Biochemist: The target is a bacterial integrase, with this sequence: MSTISKGDLQFTYSWTAIRGDDPRLTGKPDDVLLNRHEGYEVLPFINSFCSRHNFGGAQATKAHALKAERLIRNQLPSNIRSRQHVSEWLVKYWGTYQ

The starting antibody Fv is: VH: QVQLVQSGAEVKKPGSSVKVSCKASGGSFSNLDISWVRQAPGQGLEWMGWIDLKFGVTNYAQKFQGRVIITADESSNTAYMELNSLKSEDTAVYYCAKERGLEYSGGIIDYYGALDIWGQGTMVTVSS VL: DIVLTQTPLSLPVSLGDQASISCRSSQSLLYLGITTALHWYLQKPGQSPKLLIYKASDRASGVPDRFSGSGSGTDFTLKISRVEAEDLGVYFCSQGVYGPRITFGAGTKLELK

Computed backbone of the complex, before any changes:
Amino acid sequence: MSTISKGDLQFTYSWTAIRGDDPRLTGKPDDVLLNRHEGYEVLPFINSFCSRHNFGGAQATKAHALKAERLIRNQLPSNIRSRQHVSEWLVKYWGTYQ
Amino acid sequence: QVQLVQSGAEVKKPGSSVKVSCKASGGSFSNLDISWVRQAPGQGLEWMGWIDLKFGVTNYAQKFQGRVIITADESSNTAYMELNSLKSEDTAVYYCAKERGLEYSGGIIDYYGALDIWGQGTMVTVSS
Amino acid sequence: DIVLTQTPLSLPVSLGDQASISCRSSQSLLYLGITTALHWYLQKPGQSPKLLIYKASDRASGVPDRFSGSGSGTDFTLKISRVEAEDLGVYFCSQGVYGPRITFGAGTKLELK
């Protein structure tokens, strides 16, 4: 759909697998906080954000997803870390930046 | 519910500064968005700038960039607008107003910039 | 910046009249394609502005149903089905699309003939 794949990403990320199979770890990654340097977190986050917000009454385009990626990388303040707050910030400041 | 109470009227000389306060009560201050809007006598409304207390972001209208400073003090639940290098055309009523904030529906976050609660206004007169 | 053009600038009425005020935007006010970020305020003489209508058509708390808003994209209308004395004052439209920047229309003064 209007999702992007790993190959579409514009920046360098870590691609560290979730350690759910390590007996010393108790679950999946922290779904409250977004690690903006981890591609396994950023890619699904962007695709989920785009699928929830029907841009112009239509599904989000690749350009929308790439804008979300740029905003998270280049504009998102470092103190905004929860997935909920990142989503709120993206909505609120979408028009402020390219 | 939330109430915004502003500081009293001021008379200023050209070249000086004014700092208007806006005290919030009846709600969570740290989640408010506070805009400052002015109205010259007989004129319309002019947005000056904004402080996003949750994210700690300020934004200013281009016309006021470099002259306006918007701040907040969470300990006193008070936002401030300081306007520097005053000119006679800065004579106006200055309002603080809060936005309705983010709304959530069906997994969608909605934001639209409506100012639902306004302070009573502060008259600032700039005359030589 | 987005420019909002209100017409008329002055609207003389008799009590009981239907009134209609227009706001035209230089750009679409659809935010993220979902929400129309067009709002209406009434400023009564000597008072602060008060929110009447938000998102083009939603009435704010306590606003009587004789006020209605409509429109989409760039063309918006505020209607008052039967003007009462407390409705007199200046009506402003505003926009809040795409971030913190708000602009206002020039205002429409609703006044007695």
């Amino acid at each position: 759909m209007s999702t992007i794949s790993k190959g579409d990403l514009q920046f360098t990320y870590s691609w560290t697998a979730i350690r759910g199979d390590d007996p010393r770890l108790t679950g999946k990654p922290d779904d409250v906080l977004l690690n903006r340097h981890e591609g396994y977190e950023v890619l699904p986050f962007i695709n989920s954000f785009c699928s929830r917000h029907n841009f112009g009454g239509a599904q989000a385009t690749k350009a929308h997803a790439l804008k979300a990626e740029r905003l998270i990388r280049n504009q998102l303040p470092s103190n905004i870390r929860s997935r909920q707050h990142v989503s709120e910030w993206l909505v609120k400041y979408w028009g402020t930046y390219q | 519910q939330v109430q915004l109470v502003q500081s009293g009227a001021e008379v200023k000389k050209p070249g000086s500064s004014v700092k208007v306060s806006c005290k919030a009560s009846g709600g969570s201050f740290s989640n408010l968005d506070i805009s400052w809007v002015r109205q010259a006598p007989g004129q319309g409304l002019e947005w000056m700038g904004w402080i996003d207390l949750k994210f700690g972001v300020t934004n200013y209208a281009q016309k006021f960039q470099g002259r306006v400073i918007i701040t907040a003090d969470e300990s006193s639940n008070t936002a401030y607008m300081e306007l520097n290098s005053l000119k006679s055309e800065d004579t106006a009523v200055y309002y603080c107003a809060k936005e309705r904030g983010l709304e959530y529906s069906g997994g969608i976050i909605d934001y639209y910039g409506a100012l639902d609660i306004w302070g009573q206004g502060t008259m600032v007169t700039v005359s030589s | 910046d987005i420019v909002l053009t209100q017409t008329p600038l002055s609207l003389p009425v008799s009590l009981g009249d239907q009134a209609s005020i227009s706001c035209r935007s230089s750009q679409s006010l659809l935010y993220l394609g979902i929400t129309t970020a067009l709002h209406w305020y009434l400023q009564k003489p000597g008072q602060s502005p008060k929110l009447l209508i938000y998102k083009a058509s939603d009435r704010a708390s306590g606003v009587p149903d004789r006020f209605s808003g409509s429109g989409s994209g760039t063309d918006f209308t505020l209607k008052i089905s039967r003007v009462e004395a407390e409705d007199l004052g200046v009506y402003f439209c505003s926009q809040g699309v795409y971030g913190p920047r708000i602009t206002f229309g020039a205002g429409t003064k609703l006044e007695l003939k």

Structural biologist: All structures and outcomes here are computed predictions, plausible but unconfirmed by measurement.

Biochemist: Numbering sequentially along the binder's heavy (H:) and light (L:) chains, and leaving target residues unprefixed, what does L:glycine 99 to asparagine do?

Structural biologist: The predicted effect is positive. In CDR-L3, glycine only grazes Lys92, whereas asparagine rests against Thr96 and hydrogen-bonds to its backbone. L:Pro100 loses contact with Tyr93, but L:Tyr31 and L:Arg101 gain bonds to the target backbone, probably securing this helical stretch. This mutant becomes the current lead.

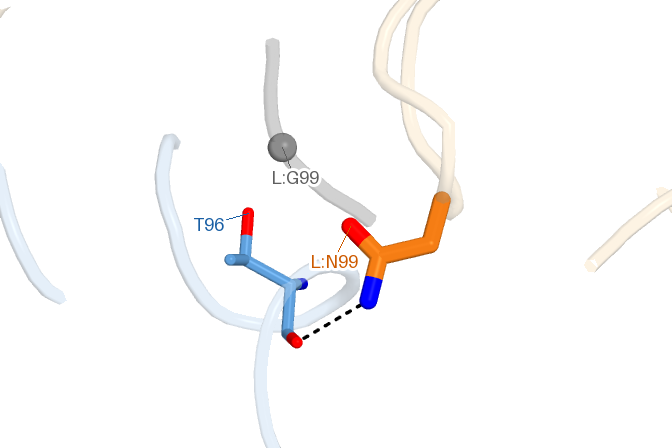
L:glycine 99 to asparagine beside Thr96, with the old residue gray, the new orange and the target blue. Dashes in these pictures mark polar contacts in a single prediction; some don't hold up in repeat predictions, and the text doesn't count them.

Biochemist: What about L:tyrosine 98 to leucine with L:asparagine 99 to leucine?

Structural biologist: Predicted binding is essentially unchanged, so the lead stays. L:Leu98 makes less contact with Gly95, and L:Leu99 still meets Thr96 but lacks asparagine's hydrogen-bonding amide. A new bond from the H:Ile109 backbone to His53 may compensate.

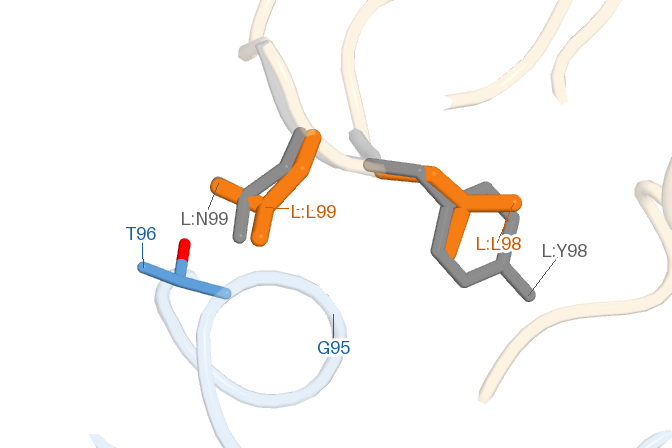
L:tyrosine 98 and L:asparagine 99, each changed to leucine, near Gly95 and Thr96.

Biochemist: And H:isoleucine 108 to valine?

Structural biologist: It performs similarly in silico and is not kept. Both hydrophobic side chains at this CDR-H3 position merely brush Arg52 and His53, so trimming a carbon probably costs little.

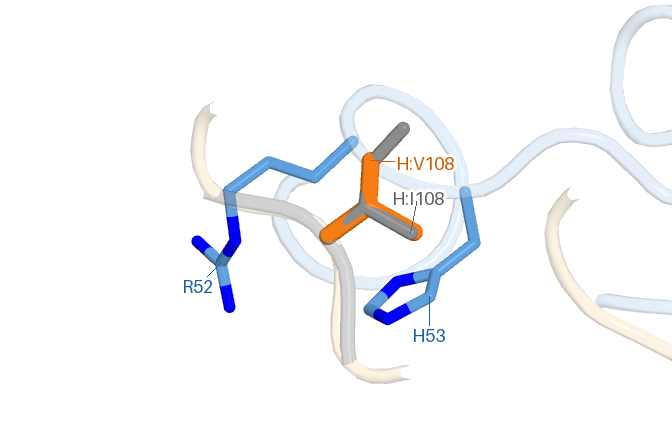
H:isoleucine 108 to valine near Arg52 and His53.

Biochemist: How does H:isoleucine 108 to arginine fare with L:leucine 32 to phenylalanine?

Structural biologist: This mutant is a better predicted binder and becomes the current lead. Arginine's long, polar side chain hydrogen-bonds to Asn54. In CDR-L1, phenylalanine keeps leucine's contacts with Phe55, Val91 and Trp94 and adds Phe49 and His53, a largely aromatic patch that should suit a ring. New backbone bonds also link that loop to Gly56 and Gly57. This comparison cannot divide the credit between the changes.

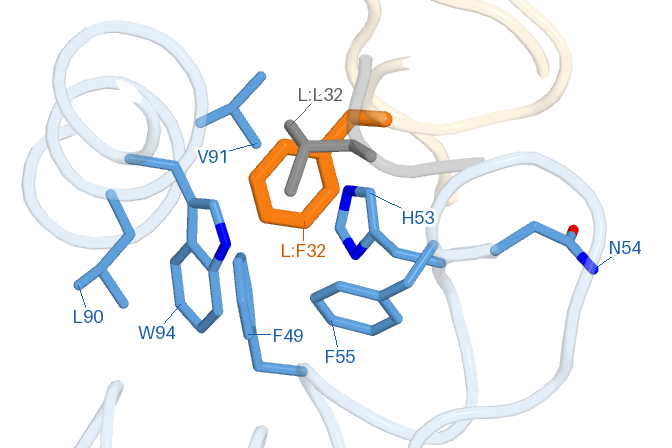
L:leucine 32 to phenylalanine among Phe49, His53, Phe55, Val91 and Trp94.

Biochemist: What happens with H:valine 57 to glutamate and L:glycine 33 to alanine?

Structural biologist: The predicted effect is neutral, and neither is retained. In CDR-H2, glutamate preserves valine's Tyr93 contact, reaches Pro77 and hydrogen-bonds to Trp89. In CDR-L1, alanine loses glycine's backbone bonds to Asn54 and Gly57. The gains and losses may cancel.

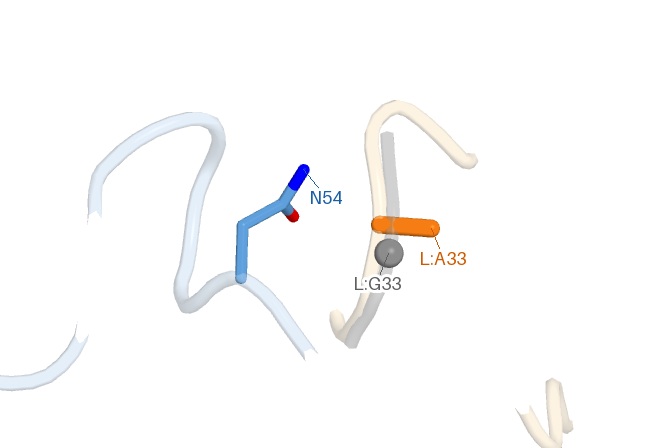
L:glycine 33 to alanine beside Asn54.

Biochemist: And H:aspartate 33 to alanine with L:glycine 33 to leucine?

Structural biologist: Predicted binding is about the same, so the lead stands. Alanine removes CDR-H1's salt bridge to Lys92, but H:Glu99 forms one instead, perhaps covering the loss. Leucine gives up glycine's backbone bonds and only skims His53 and Asn54, while CDR-H3 loses bonds to Arg52 and Asn54.

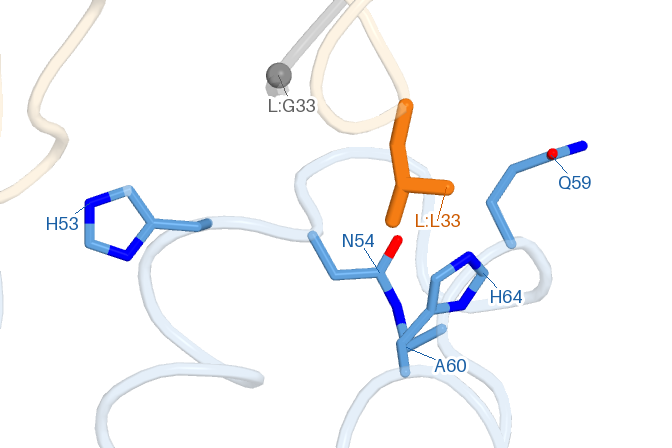
L:glycine 33 to leucine near His53, Asn54 and Gln59.

Biochemist: What does L:arginine 101 to glutamine do?

Structural biologist: It roughly matches the lead in silico and is set aside. Glutamine keeps this CDR-L3 position's hydrogen bond to Thr96 but drops the one to the Lys92 backbone. Neither that bond nor the positive charge seems essential.

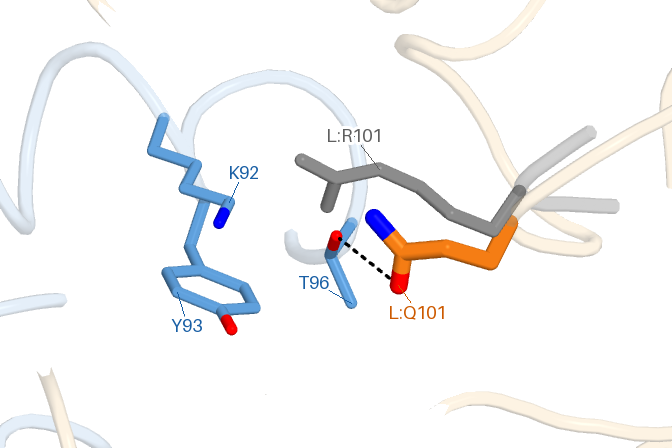
L:arginine 101 to glutamine near Lys92, Tyr93 and Thr96.

Biochemist: How about H:arginine 108 to serine with H:isoleucine 109 to leucine?

Structural biologist: Predicted binding is reduced, so both are dropped. Serine lies against His53 without arginine's bond to Asn54. Leucine retains isoleucine's backbone bond to His53 and its contacts with Ser87, Glu88 and Val91. The lost bond or leucine's different branching could be responsible.

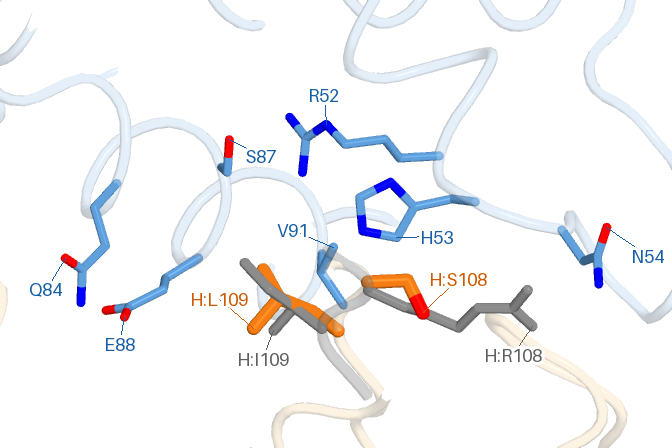
H:arginine 108 to serine and H:isoleucine 109 to leucine near His53, Asn54, Ser87, Glu88 and Val91.

Biochemist: And H:tyrosine 111 to phenylalanine?

Structural biologist: Predicted binding holds steady, and tyrosine stays. Either ring in CDR-H3 lies against Lys92, suggesting the hydroxyl is dispensable. H:Arg108 and L:Arg101 lose hydrogen bonds without evident cost.

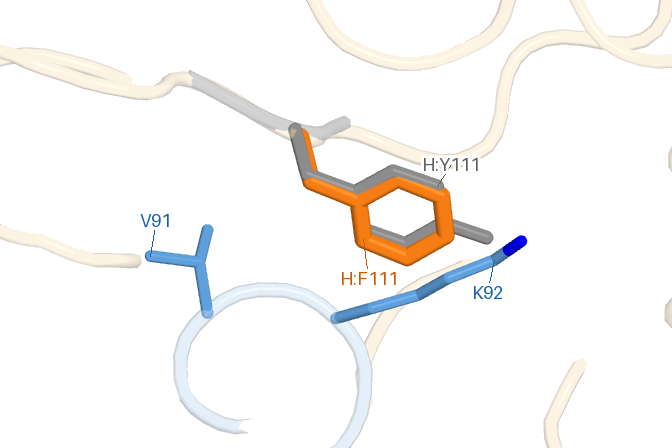
H:tyrosine 111 to phenylalanine beside Val91 and Lys92.

Biochemist: What if H:arginine 108 to serine accompanies L:valine 97 to asparagine?

Structural biologist: The predicted effect is neutral, leaving the lead in place. Serine again trades the Asn54 bond for His53 contact. Either residue at L:97 scarcely reaches Gly95, though neighbouring L:Tyr98 loses its Gly95 contact and L:Asn99 its Thr96 bond. Since serine is tolerated here, H:Leu109 looks the likelier cause of the earlier decline, although no mutant isolates it.

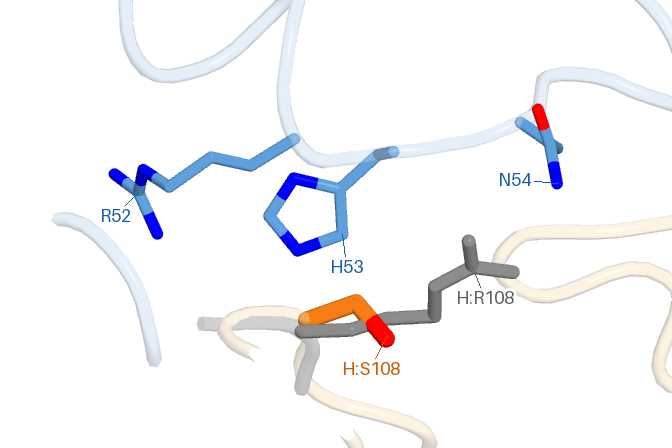
H:arginine 108 to serine near Arg52, His53 and Asn54.

Biochemist: What comes of H:tyrosine 104 to asparagine with H:glycine 107 to proline?

Structural biologist: This CDR-H3 mutant underperforms in silico and is discarded. Tyrosine both leans on Glu88 and hydrogen-bonds to it, while the shorter asparagine just grazes Gln84. Proline keeps glycine's backbone bond to Arg52 and adds contact there, but bonds to Asn54 and Gly56 disappear elsewhere. Losing the ring, stiffening the loop or both may explain it.

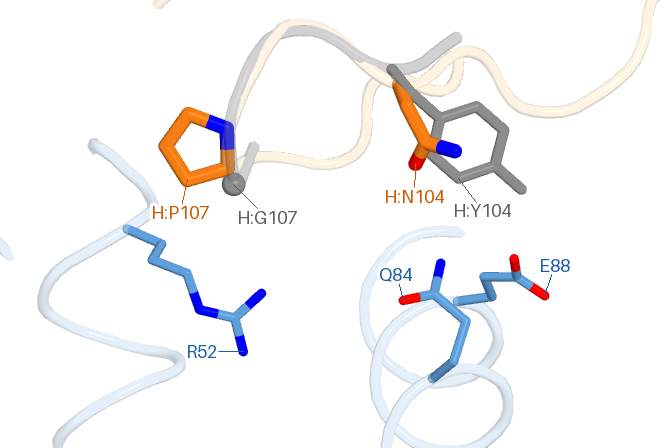
H:tyrosine 104 to asparagine and H:glycine 107 to proline near Arg52, Gln84 and Glu88.

Biochemist: And H:isoleucine 109 to proline?

Structural biologist: That gives a poorer predicted binder, so isoleucine remains. Proline touches His53, Ser87 and Glu88 but loses Val91 and the backbone bond to His53, consistent with its lack of an amide hydrogen. Bonds to Asn54 and Gly56 vanish too. Together with the leucine mutant, this suggests that isoleucine's particular shape suits the helix surface.

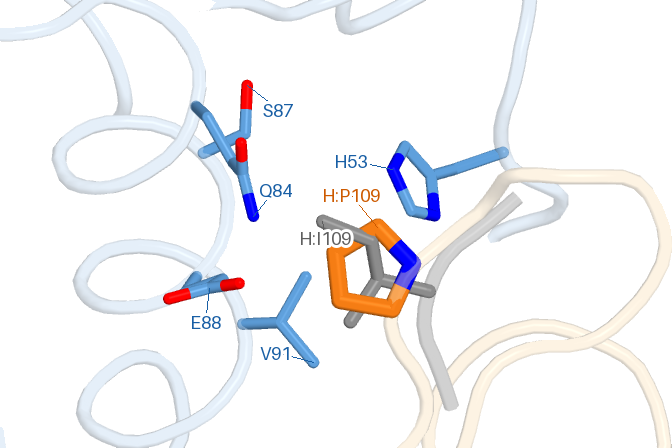
H:isoleucine 109 to proline near His53, Ser87, Glu88 and Val91.

Biochemist: What about H:threonine 58 to isoleucine with H:aspartate 110 to phenylalanine?

Structural biologist: The pair outperforms the current lead in silico and replaces it. Direct contacts don't explain why: before and after, H:58 in CDR-H2 has no stable target contact, and H:110 in CDR-H3 hardly reaches Val91. Elsewhere, H:Arg108 bonds to the Arg52 backbone, L:Tyr31 bonds to the Lys92 backbone and H:Phe55 meets Lys92, while other backbone bonds are lost. The loops may settle differently, but neither change can be credited alone.

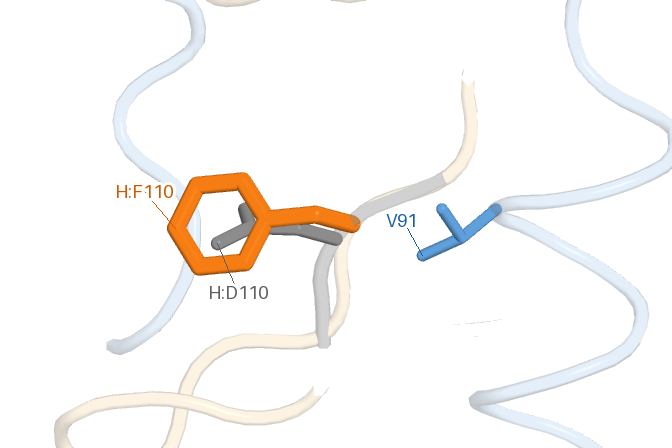
H:aspartate 110 to phenylalanine beside Val91.

Biochemist: How does L:phenylalanine 32 to leucine fare?

Structural biologist: The predicted effect is negative, so phenylalanine stays. Leucine keeps Phe55, Val91 and Trp94 but loses Phe49 and His53, and H:Arg108 also loses its His53 contact. This reversal isolates L:32 and supports the idea that the larger ring fills the aromatic patch better.

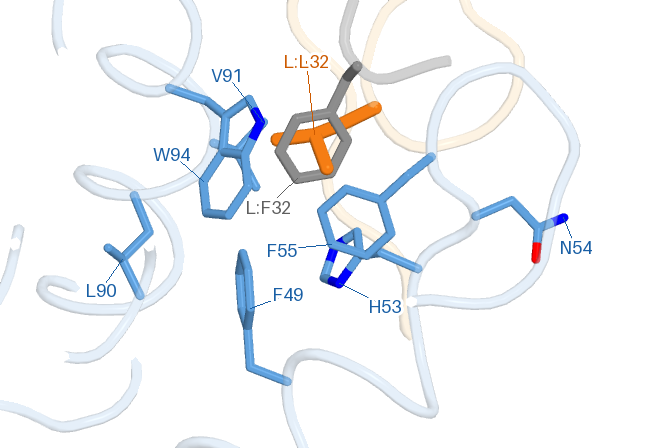
L:phenylalanine 32 to leucine among Phe49, His53, Phe55, Val91 and Trp94.

Biochemist: And L:tyrosine 98 to phenylalanine?

Structural biologist: Predicted binding is effectively unchanged, and the change is not adopted. Both rings rest on Gly95, so the hydroxyl appears to add little.

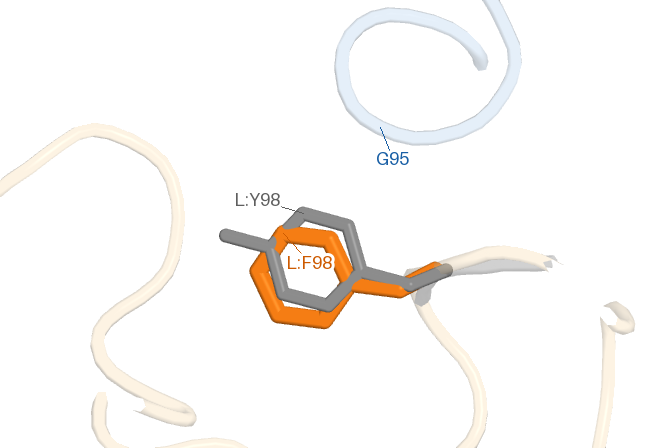
L:tyrosine 98 to phenylalanine beside Gly95.

Biochemist: Which design is best overall?

Structural biologist: The current lead, which carries H:Ile58, H:Arg108, H:Phe110, L:Phe32 and L:Asn99. It is a far better predicted binder than the starting Fv, and its interface is modelled with confidence.

Its sequence is: VH: QVQLVQSGAEVKKPGSSVKVSCKASGGSFSNLDISWVRQAPGQGLEWMGWIDLKFGVINYAQKFQGRVIITADESSNTAYMELNSLKSEDTAVYYCAKERGLEYSGGRIFYYGALDIWGQGTMVTVSS VL: DIVLTQTPLSLPVSLGDQASISCRSSQSLLYFGITTALHWYLQKPGQSPKLLIYKASDRASGVPDRFSGSGSGTDFTLKISRVEAEDLGVYFCSQGVYNPRITFGAGTKLELK

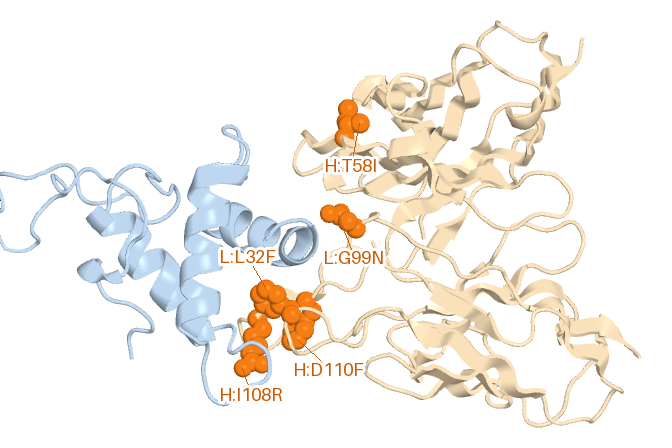
The final complex, with the target pale blue, the binder pale orange and side chains that differ from the start as orange spheres.

Biochemist: What does this target want from a binder?

Structural biologist: The predictions favor an aromatic ring at L:32 against Phe49, His53, Phe55, Val91 and Trp94, and isoleucine at H:109 spanning His53 and the helix around Glu88. At L:99, they prefer asparagine, which reaches Thr96, to glycine, though leucine is tolerated in a paired change. H:Ile58 and H:Phe110 are favored together, for unclear reasons.

The modelled core combines complementary charges with aromatic contacts. H:Asp33 and H:Asp52 pair with Lys92, and H:Lys54 with Glu88, surrounded by H:Trp50, H:Phe55, H:Tyr104 and H:Tyr111, while L:Tyr31 hydrogen-bonds to the target backbone. Most of these are never varied, so their importance is inferred from contacts.

There appears to be some freedom at H:108, L:98 and L:101. The predictions argue against shrinking L:32 to leucine, placing proline at H:109, pairing H:Ser108 with H:Leu109, or combining H:Asn104 with H:Pro107.